# Fitting a minibinder to the surface loops of a fungal methyltransferase

The surface this binder covers, on a methyltransferase from the leotiomyceta fungi, is made mostly of loops. They offer small hydrophobic patches and hydrogen-bonding groups, while nearby strands contribute positively charged side chains. All structures and outcomes here come from computational prediction, with no binding measured.

Target sequence: MSITRLDPVSQSPIPMDEGGPGSNQRDVSTTLNYYPADSGPPIPVIVGETTVTNKRPSIAFGVTVHDVTGRQSDYNLDKNGFQFIHHVSEEKTFDDEERITSLYYKEVEQLLKDVTGASKVIIFNHRARRGPSDWHNAGMNNRLNAGPLFKVHVDQSYDGARLVLDNLLPVESGGAVKHRYQIINVWRPIKTVLRDPLAVADARSVPDEDLLAACVLKPNGRSETWTVMPSASHRWFFKYKQQPDEVLLFKTFDSDKSVARRVPHSAFKDEKHDGDAYRESIEVRALVLY

Starting binder, 81 residues: SKEQERLIKKDRELAVKFIKASKDKETEAKVLRGFNKLVEYYKNGGDLNDFFSEMISQGDEDVDILLNVVMYMDDDDAYLF

Backbone model:
């Protein structure tokens, strides 16, 4: 009968983790950046104005981000607005735009059809993010080396989702929209996520009253997002050490009002990992039609 | 590097095309002046990672407007300031 021995490399014994059953989970106490409840409606951002003119206030608010390890199946698109799915991609590095838009888009289209049962998927955007936390201040590299986003948001408000639909399908949107549609983000780690993980909120824990429309006026149109006011009732989730084959799907819009409709999300600081390599992820945004 | 110079030229072309849709020639001129300052900073050995923060902290409006245009050329990132 063998007895397990400590590592023979002259290391002190590593302290045992303090967890009991469920010690595989690693909840994180941190802050998220919200829109302050007493600041009034968000100002429009006007493209071509200065950072001072376009600046919106934010406030750090203490939250616990709950690790879904061992209970990922408790969360799904209809109930919570997000879902973790095992999926292995043939694309591994995501450094070739042509492979992304040909091979990976086909994989994502099929994945979304399999999960949702929808008849049509139109991918309209992708973004690889490998940059530092302050990428928005880091010069010309910031656009080509995007990093994590630390403000709580939803990519489209309800009106913003219609603007996306109108832009992608102007013929169909010229008439009444007849079928259910969704906007779903597909978020995949390129490497195991240690630094700056992505948190998603349970949509059921975020009432419409906490969402504020945040407009961007552009030379050729406009877009509109949700910014979010803080609440202790918001429930936040992530997957600790999320792997490249652990894909996170989350809604930014669903026209079906009987299910989860929109998921606030943000990167967050997990201080234990602040010295690790930058987070690397690929996100695809898709219009899903029934 | 030559790759950085190529990316700067590509971004300049995209930004000009984007802002021309507004038909605001004054903003377009500010964007072009911002790019000229970026190129000069780079040629003088400046670190492009520091360009925007340094110039904006000095109150350079052309560079500030350049940043806002470049950020919003790709819609996904800019509304999250």
């Amino acid at each position: 009968m063998s007895i397990t021995r400590l590592d023979p490399v002259s290391q002190s014994p590593i302290p045992m983790d303090e967890g009991g059953p469920g010690s595989n989970q690693r909840d994180v106490s941190t802050t998220l950046n919200y829109y302050p409840a007493d600041s009034g409606p968000p100002i429009p951002v006007i493209v071509g104005e200065t950072t001072v003119t376009n600046k919106r206030p934010s406030i750090a608010f203490g939250v616990t981000v709950h690790d879904v390890t061992g209970r990922q199946s408790d969360y799904n698109l209809d109930k919570n607005g997000f879902q973790f799915i095992h999926h292995v991609s043939e694309e591994k590095t995501f450094d070739d735009e042509e492979r992304i838009t040909s091979l990976y888009y086909k994989e994502v289209e099929q994945l979304l059809k399999d999960v949702t049962g929808a008849s049509k998927v139109i991918i309209f955007n992708h973004r690889a993010r490998r940059g530092p936390s302050d990428w928005h201040n880091a010069g010309m590299n910031n656009r080509l080396n995007a990093g994590p986003l630390f403000k709580v948001h939803v990519d489209q408000s309800y009106d913003g989702a219609r603007l996306v639909l109108d832009n992608l399908l102007p013929v169909e949107s010229g008439g009444a929209v007849k079928h259910r549609y969704q906007i779903i983000n597909v978020w995949r780690p390129i490497k195991t996520v240690l630094r700056d993980p992505l948190a998603v909120a349970d949509a059921r824990s975020v009432p419409d009253e906490d969402l504020l429309a945040a407009c961007v006026l552009k030379p050729n149109g406009r877009s509109e997002t949700w910014t979010v006011m803080p609440s202790a009732s918001h429930r936040w989730f992530f997957k600790y050490k999320q792997q490249p084959d652990e894909v996170l799907l989350f809604k930014t819009f669903d026209s079906d009002k009987s299910v989860a409709r929109r998921v606030p999300h943000s990167a967050f600081k997990d201080e234990k990992h602040d010295g690790d390599a930058y987070r690397e992820s690929i996100e695809v945004r898709a219009l899903v039609l029934y | 590097s030559k790759e950085q110079e190529r990316l700067i030229k590509k971004d300049r072309e995209l930004a000009v095309k984007f802002i021309k849709a507004s038909k605001d020639k004054e903003t377009e001129a500010k964007v072009l002046r911002g790019f000229n300052k970026l190129v000069e900073y780079y040629k003088n050995g400046g670190d492009l990672n520091d360009f925007f923060s340094e110039m904006i902290s000095q109150g350079d409006e052309d560079v500030d407007i350049l940043l806002n245009v470049v950020m919003y050329m790709d819609d996904d990132d800019a509304y999250l300031f």

In the starting model, binder helix 4 lies along the target loop from Val45 to Thr51. Helix 1 spans the target patches around Leu144 and Pro219, helices 2 and 3 meet target Met140, and an acidic tail reaches target Arg127 and Arg129. Each mutant is compared with its parent, the best design up to that point.

## Ile65Ala

With Ile65Ala, the modelled interaction gets much weaker. In the parent, this helix 4 isoleucine rests against target Gly48, where the absence of a side chain leaves room for a bulky partner. Alanine may be too short to fill that space, although the mutant cannot be placed reliably enough to read its contacts.

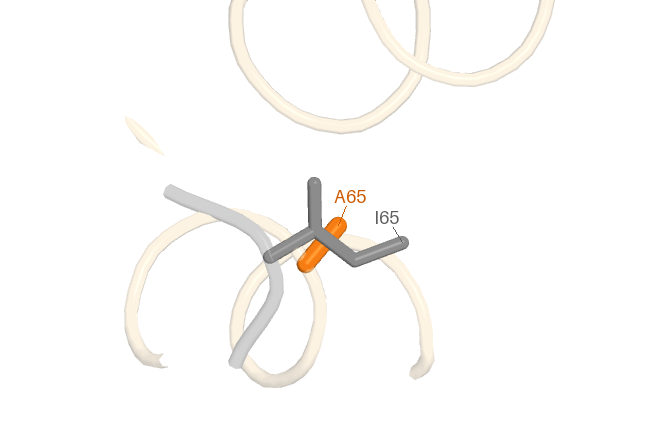
Ile65Ala is shown with the old binder laid onto the new pose, the old side chain gray and the new one orange; target residues, blue in close-ups, are too distant to be drawn. Dashes in these pictures mark polar contacts in a single prediction; the text goes by what most predictions agree on, which may be fewer bonds.

## Asn68Asp

Asn68Asp sends computed binding down. The binder's asparagine hydrogen-bonds to target Asn54 and the backbone of Glu49. Aspartate has a similar shape but lacks the amide donor and brings a negative charge near Glu49. Either could be responsible, but the mutant's position on the target is uncertain.

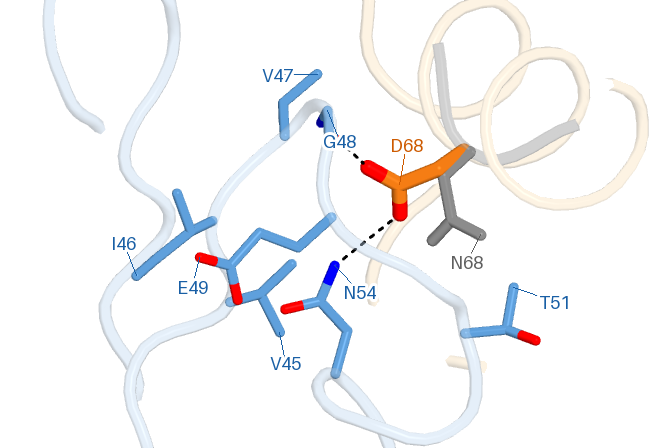
Asn68Asp is shown with target Val45 through Glu49, Thr51 and Asn54.

## Leu14Ala

The predicted effect of Leu14Ala is neutral. Neither side chain at this helix 1 position makes a consistent target contact, which probably explains the tolerance. A hydrogen bond appears between binder Tyr79 and target Thr225 without evident benefit, and the parent is kept.

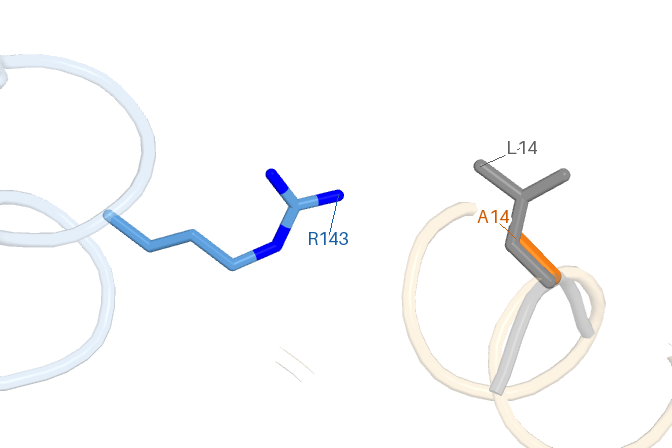
Leu14Ala is shown with target Arg143.

## Asp64Ala

Asp64Ala comes out behind in the prediction. From helix 4, the aspartate sits against target Thr50 and Thr51, hydrogen-bonding to both the backbone and side chain of Thr51. A methyl group can accept neither bond, so the substitution plausibly removes an anchor. The model finds no dependable placement for this mutant.

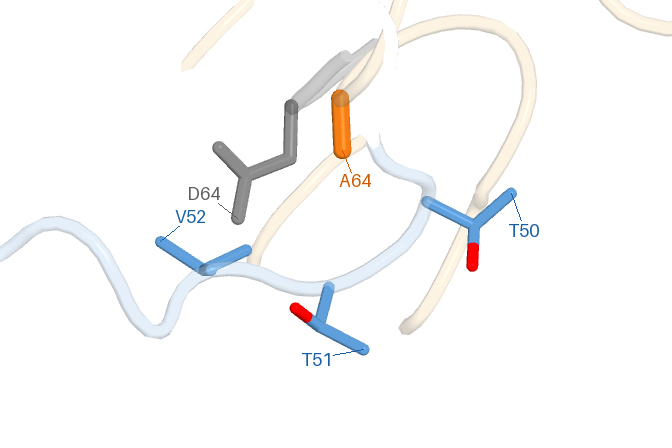
Asp64Ala is shown with target Thr50, Thr51 and Val52.

## Ser53Lys

Ser53Lys leaves computed binding about level. Serine and lysine alike only graze target Asn137 from helix 3, so the added length and charge seem to find little use. Binder Val70 gains a backbone hydrogen bond to target Arg143, but the starting design remains the parent.

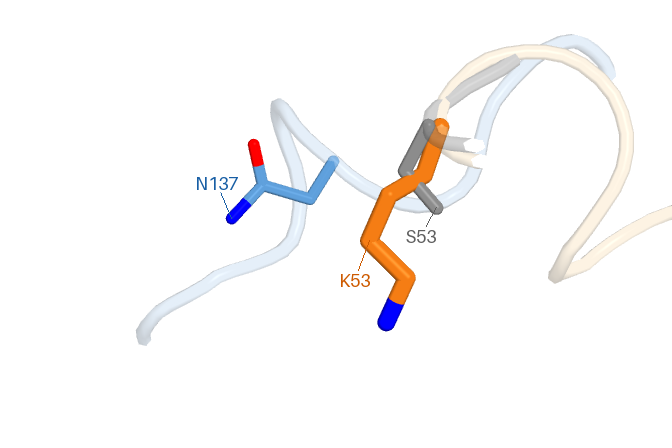
Ser53Lys is shown with target Asn137.

## Asn68Thr/Tyr79Phe

With Asn68Thr/Tyr79Phe, the modelled interaction gets stronger. Binder Thr68 gives up the bond to target Asn54, keeps the one to the Glu49 backbone, adds one to the Gly48 backbone and leans on Thr51. Its hydroxyl and methyl groups appear well suited to this loop.

In the tail, Phe79 keeps tyrosine's contact with target Thr225 and also reaches Leu149 and His153, perhaps settling more easily without the hydroxyl. Since the substitutions arrive together, neither can take the credit alone. Both are carried forward in the new parent.

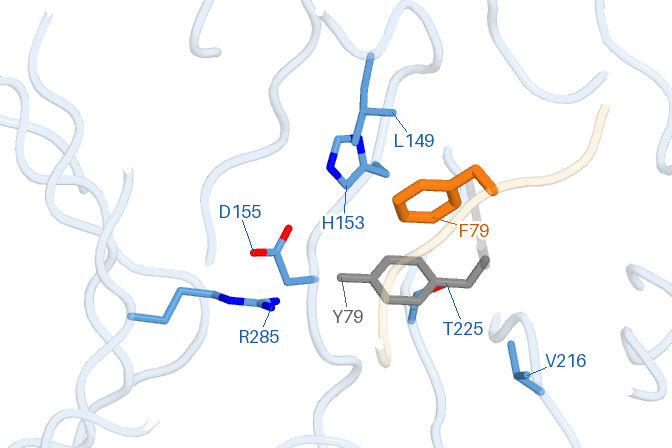
Tyr79Phe is shown with target Leu149, His153, Asp155, Val216, Thr225 and Arg285.

## Phe18Met/Thr68Gly

Phe18Met/Thr68Gly has a strongly negative predicted effect. On helix 1, the parent's Phe18 lies against target Val47, Lys218, Pro219 and Asn220, and methionine keeps only the last two. Binder Gly68 has no lasting hold on the target, and Ala21 loses contact with target Pro219. Losing the ring, losing threonine's hydrogen bonds or loosening helix 4 could each contribute.

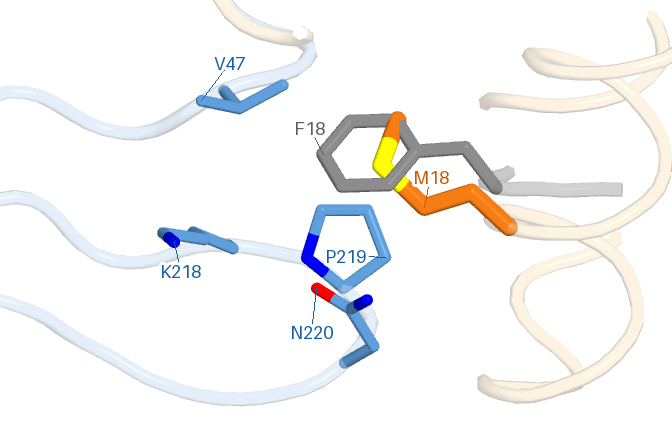
Phe18Met is shown with target Val47, Lys218, Pro219 and Asn220.

## Phe18Tyr

Phe18Tyr comes out roughly even in the prediction and is not adopted. Of phenylalanine's target partners, tyrosine retains only Pro219, and binder Phe79 also slips away from target Leu149. The thinner contacts do not explain the level result; keeping an aromatic ring against the proline may be enough.

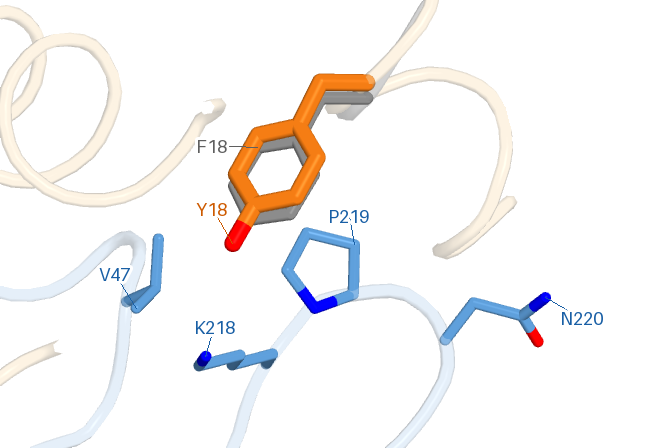
Phe18Tyr is shown with target Val47, Lys218, Pro219 and Asn220.

## Phe18Asp

With Phe18Asp, computed binding goes down sharply. Aspartate touches only target Asn220, while binder Ala21 and Tyr72 lose target Pro219 and Val216, respectively. New contacts from binder Met71 to target Asn142 and from Phe79 to target Lys151 do not compensate. A short, charged group is probably a poor replacement for a ring between valine and proline.

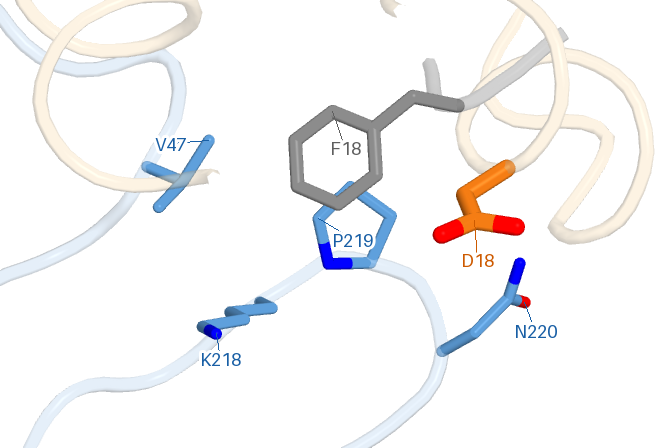
Phe18Asp is shown with target Val47, Lys218, Pro219 and Asn220.

## Leu67His/Asp75Glu

Leu67His/Asp75Glu makes the modelled interaction weaker. On helix 4, leucine only brushes target Thr51, and histidine is similarly loose against Thr51 and His136. In the tail, Asp75 forms a salt bridge with target Arg127, whereas Glu75 merely skims target Lys218. The lost bridge is a plausible cause, since equal charge does not ensure equal geometry, but the histidine may also contribute.

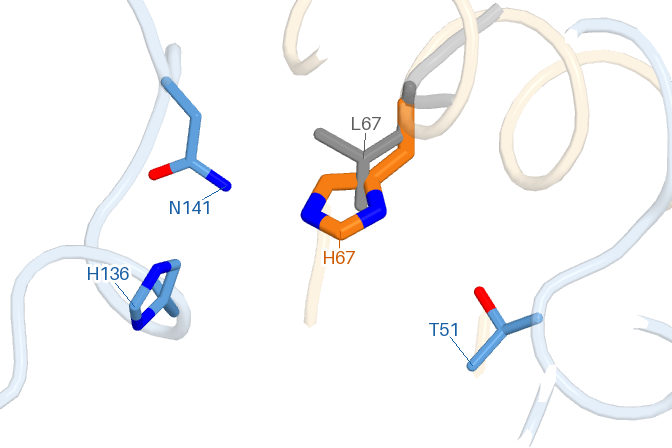
Leu67His is shown with target Thr51, His136 and Asn141.

## Leu7Asp

For Leu7Asp, computed binding is essentially unchanged, and the parent stays. The helix 1 leucine sits against target Leu144, which aspartate hardly reaches. This contact seems dispensable, perhaps because it lies at an edge where a charge can remain in water.

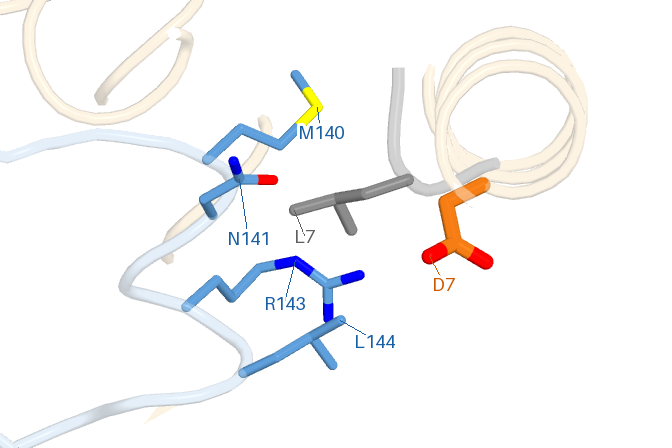
Leu7Asp is shown with target Met140, Asn141, Arg143 and Leu144.

## Phe52Leu

Phe52Leu comes out far behind in the prediction. Local contacts do not explain it: on helix 3, leucine keeps phenylalanine's contact with target Met140 and adds Gly139. Elsewhere, binder Ala21 loses target Pro219 and Phe79 loses target Leu149, so the smaller side chain may alter how the whole binder sits.

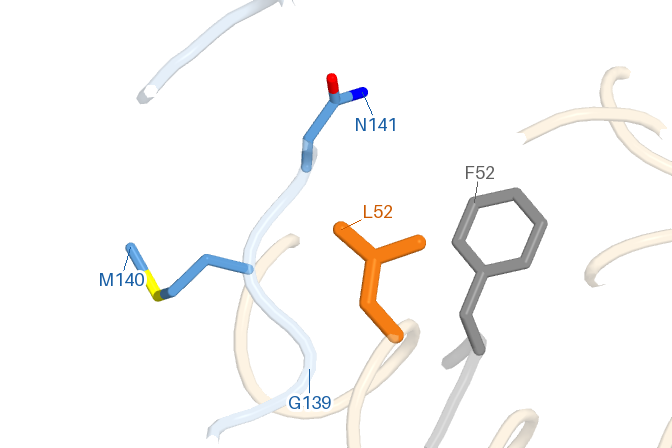
Phe52Leu is shown with target Gly139, Met140 and Asn141.

## Phe52Trp

Phe52Trp has a neutral predicted effect and is not retained. Tryptophan makes only glancing contact with target Met140, where phenylalanine fits closely. Taken with the leucine result, this suggests that aromatic bulk matters more than touching Met140, possibly because it supports the binder's own fold.

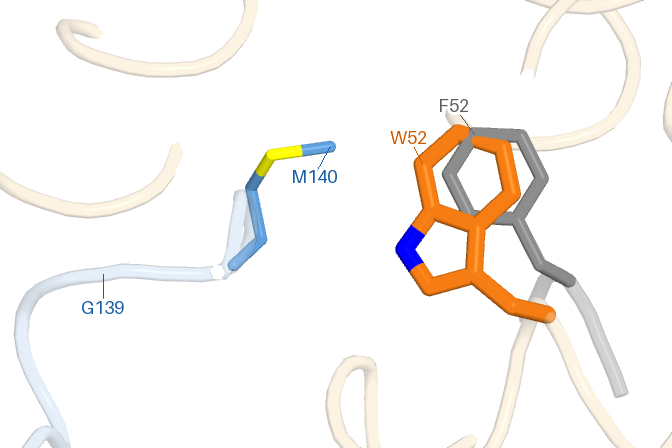
Phe52Trp is shown with target Gly139 and Met140.

## Ala21Gly

With Ala21Gly, computed binding goes up sharply. The helix 1 alanine presses on target Pro219, whereas glycine scarcely meets it. Binder Phe18 and Thr27 now reach target Gly48, and the Met73 backbone hydrogen-bonds to target Lys218. In exchange, binder Phe18, Ser22 and Phe52 lose target Asn220, Pro219 and Met140, respectively.

Glycine usually destabilizes a helix, but removing a methyl here may let the surrounding surfaces settle together. This mutant becomes the parent.

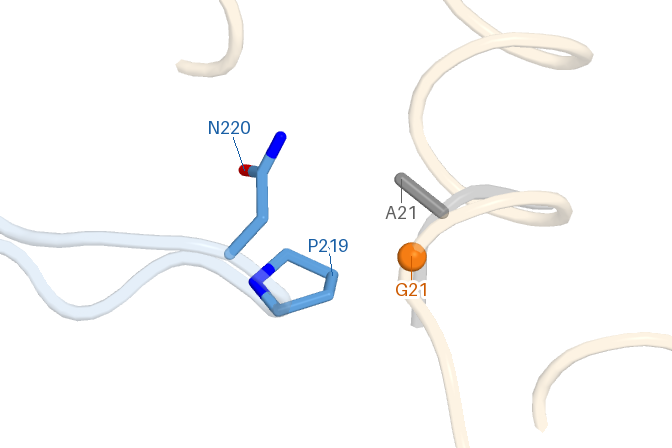
Ala21Gly is shown with target Pro219 and Asn220.

## Ala78Pro

The predicted effect of Ala78Pro is strongly negative. The tail alanine lightly touches target Arg56 and Thr225; proline lies against His153 and Thr225, and the binder shifts. Binder Phe18 trades target Gly48 for Lys218, Leu7 leaves target Arg143, and Met73 loses its bond to target Lys218. Binder Ser22 and Leu38 pick up target Pro219 and Met140 without making up the difference. Proline's restricted backbone may redirect the tail at the expense of the wider interface.

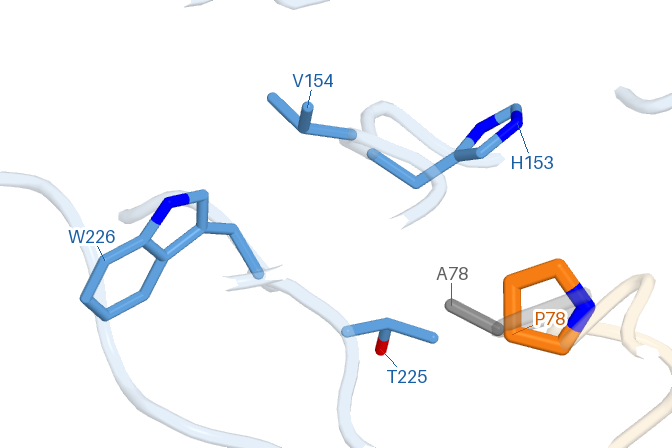
Ala78Pro is shown with target His153, Val154, Thr225 and Trp226.

## Ala21Gly/Asn68Thr/Tyr79Phe

The best design overall carries Ala21Gly/Asn68Thr/Tyr79Phe. It comes out far ahead of the start in the prediction, with a confidently modelled interface.

Final sequence: SKEQERLIKKDRELAVKFIKGSKDKETEAKVLRGFNKLVEYYKNGGDLNDFFSEMISQGDEDVDILLTVVMYMDDDDAFLF

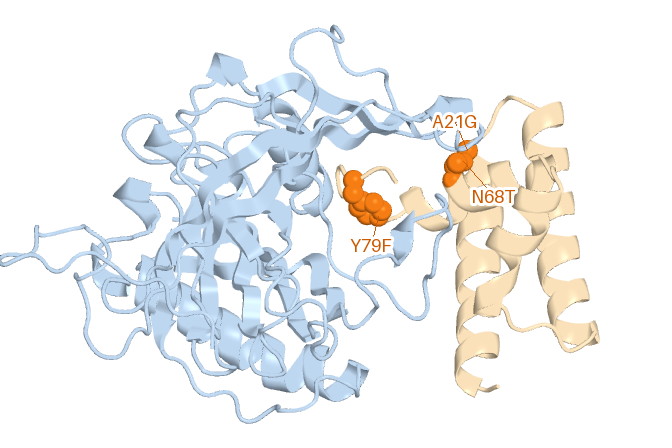
The whole final complex is shown with the target pale blue, the binder pale orange and the side chains that differ from the start as orange spheres.

Along the target's Gly48 to Thr51 loop, the predictions favor a closely fitted helix 4: a hydrogen-bond acceptor such as aspartate at binder position 64, a bulky hydrophobic residue at 65 and an uncharged hydrogen-bonding residue at 68. Threonine there is favored together with phenylalanine at 79.

Near target Pro219, they favor an aromatic ring at binder position 18 and glycine at 21. Position 52 also appears to need a large aromatic, while 7, 14 and 53 tolerate the substitutions tried. The acidic tail complements the target's basic strands: in the final model, binder Asp75 pairs with target Arg127, Asp76 with Lys218, and Asp77 with Arg129 and Arg285, though none is tested alone.

The predictions argue against alanine at binder positions 64 or 65, aspartate at 18 or 68, leucine at 52 and proline at 78, as well as the pairs Phe18Met/Thr68Gly and Leu67His/Asp75Glu.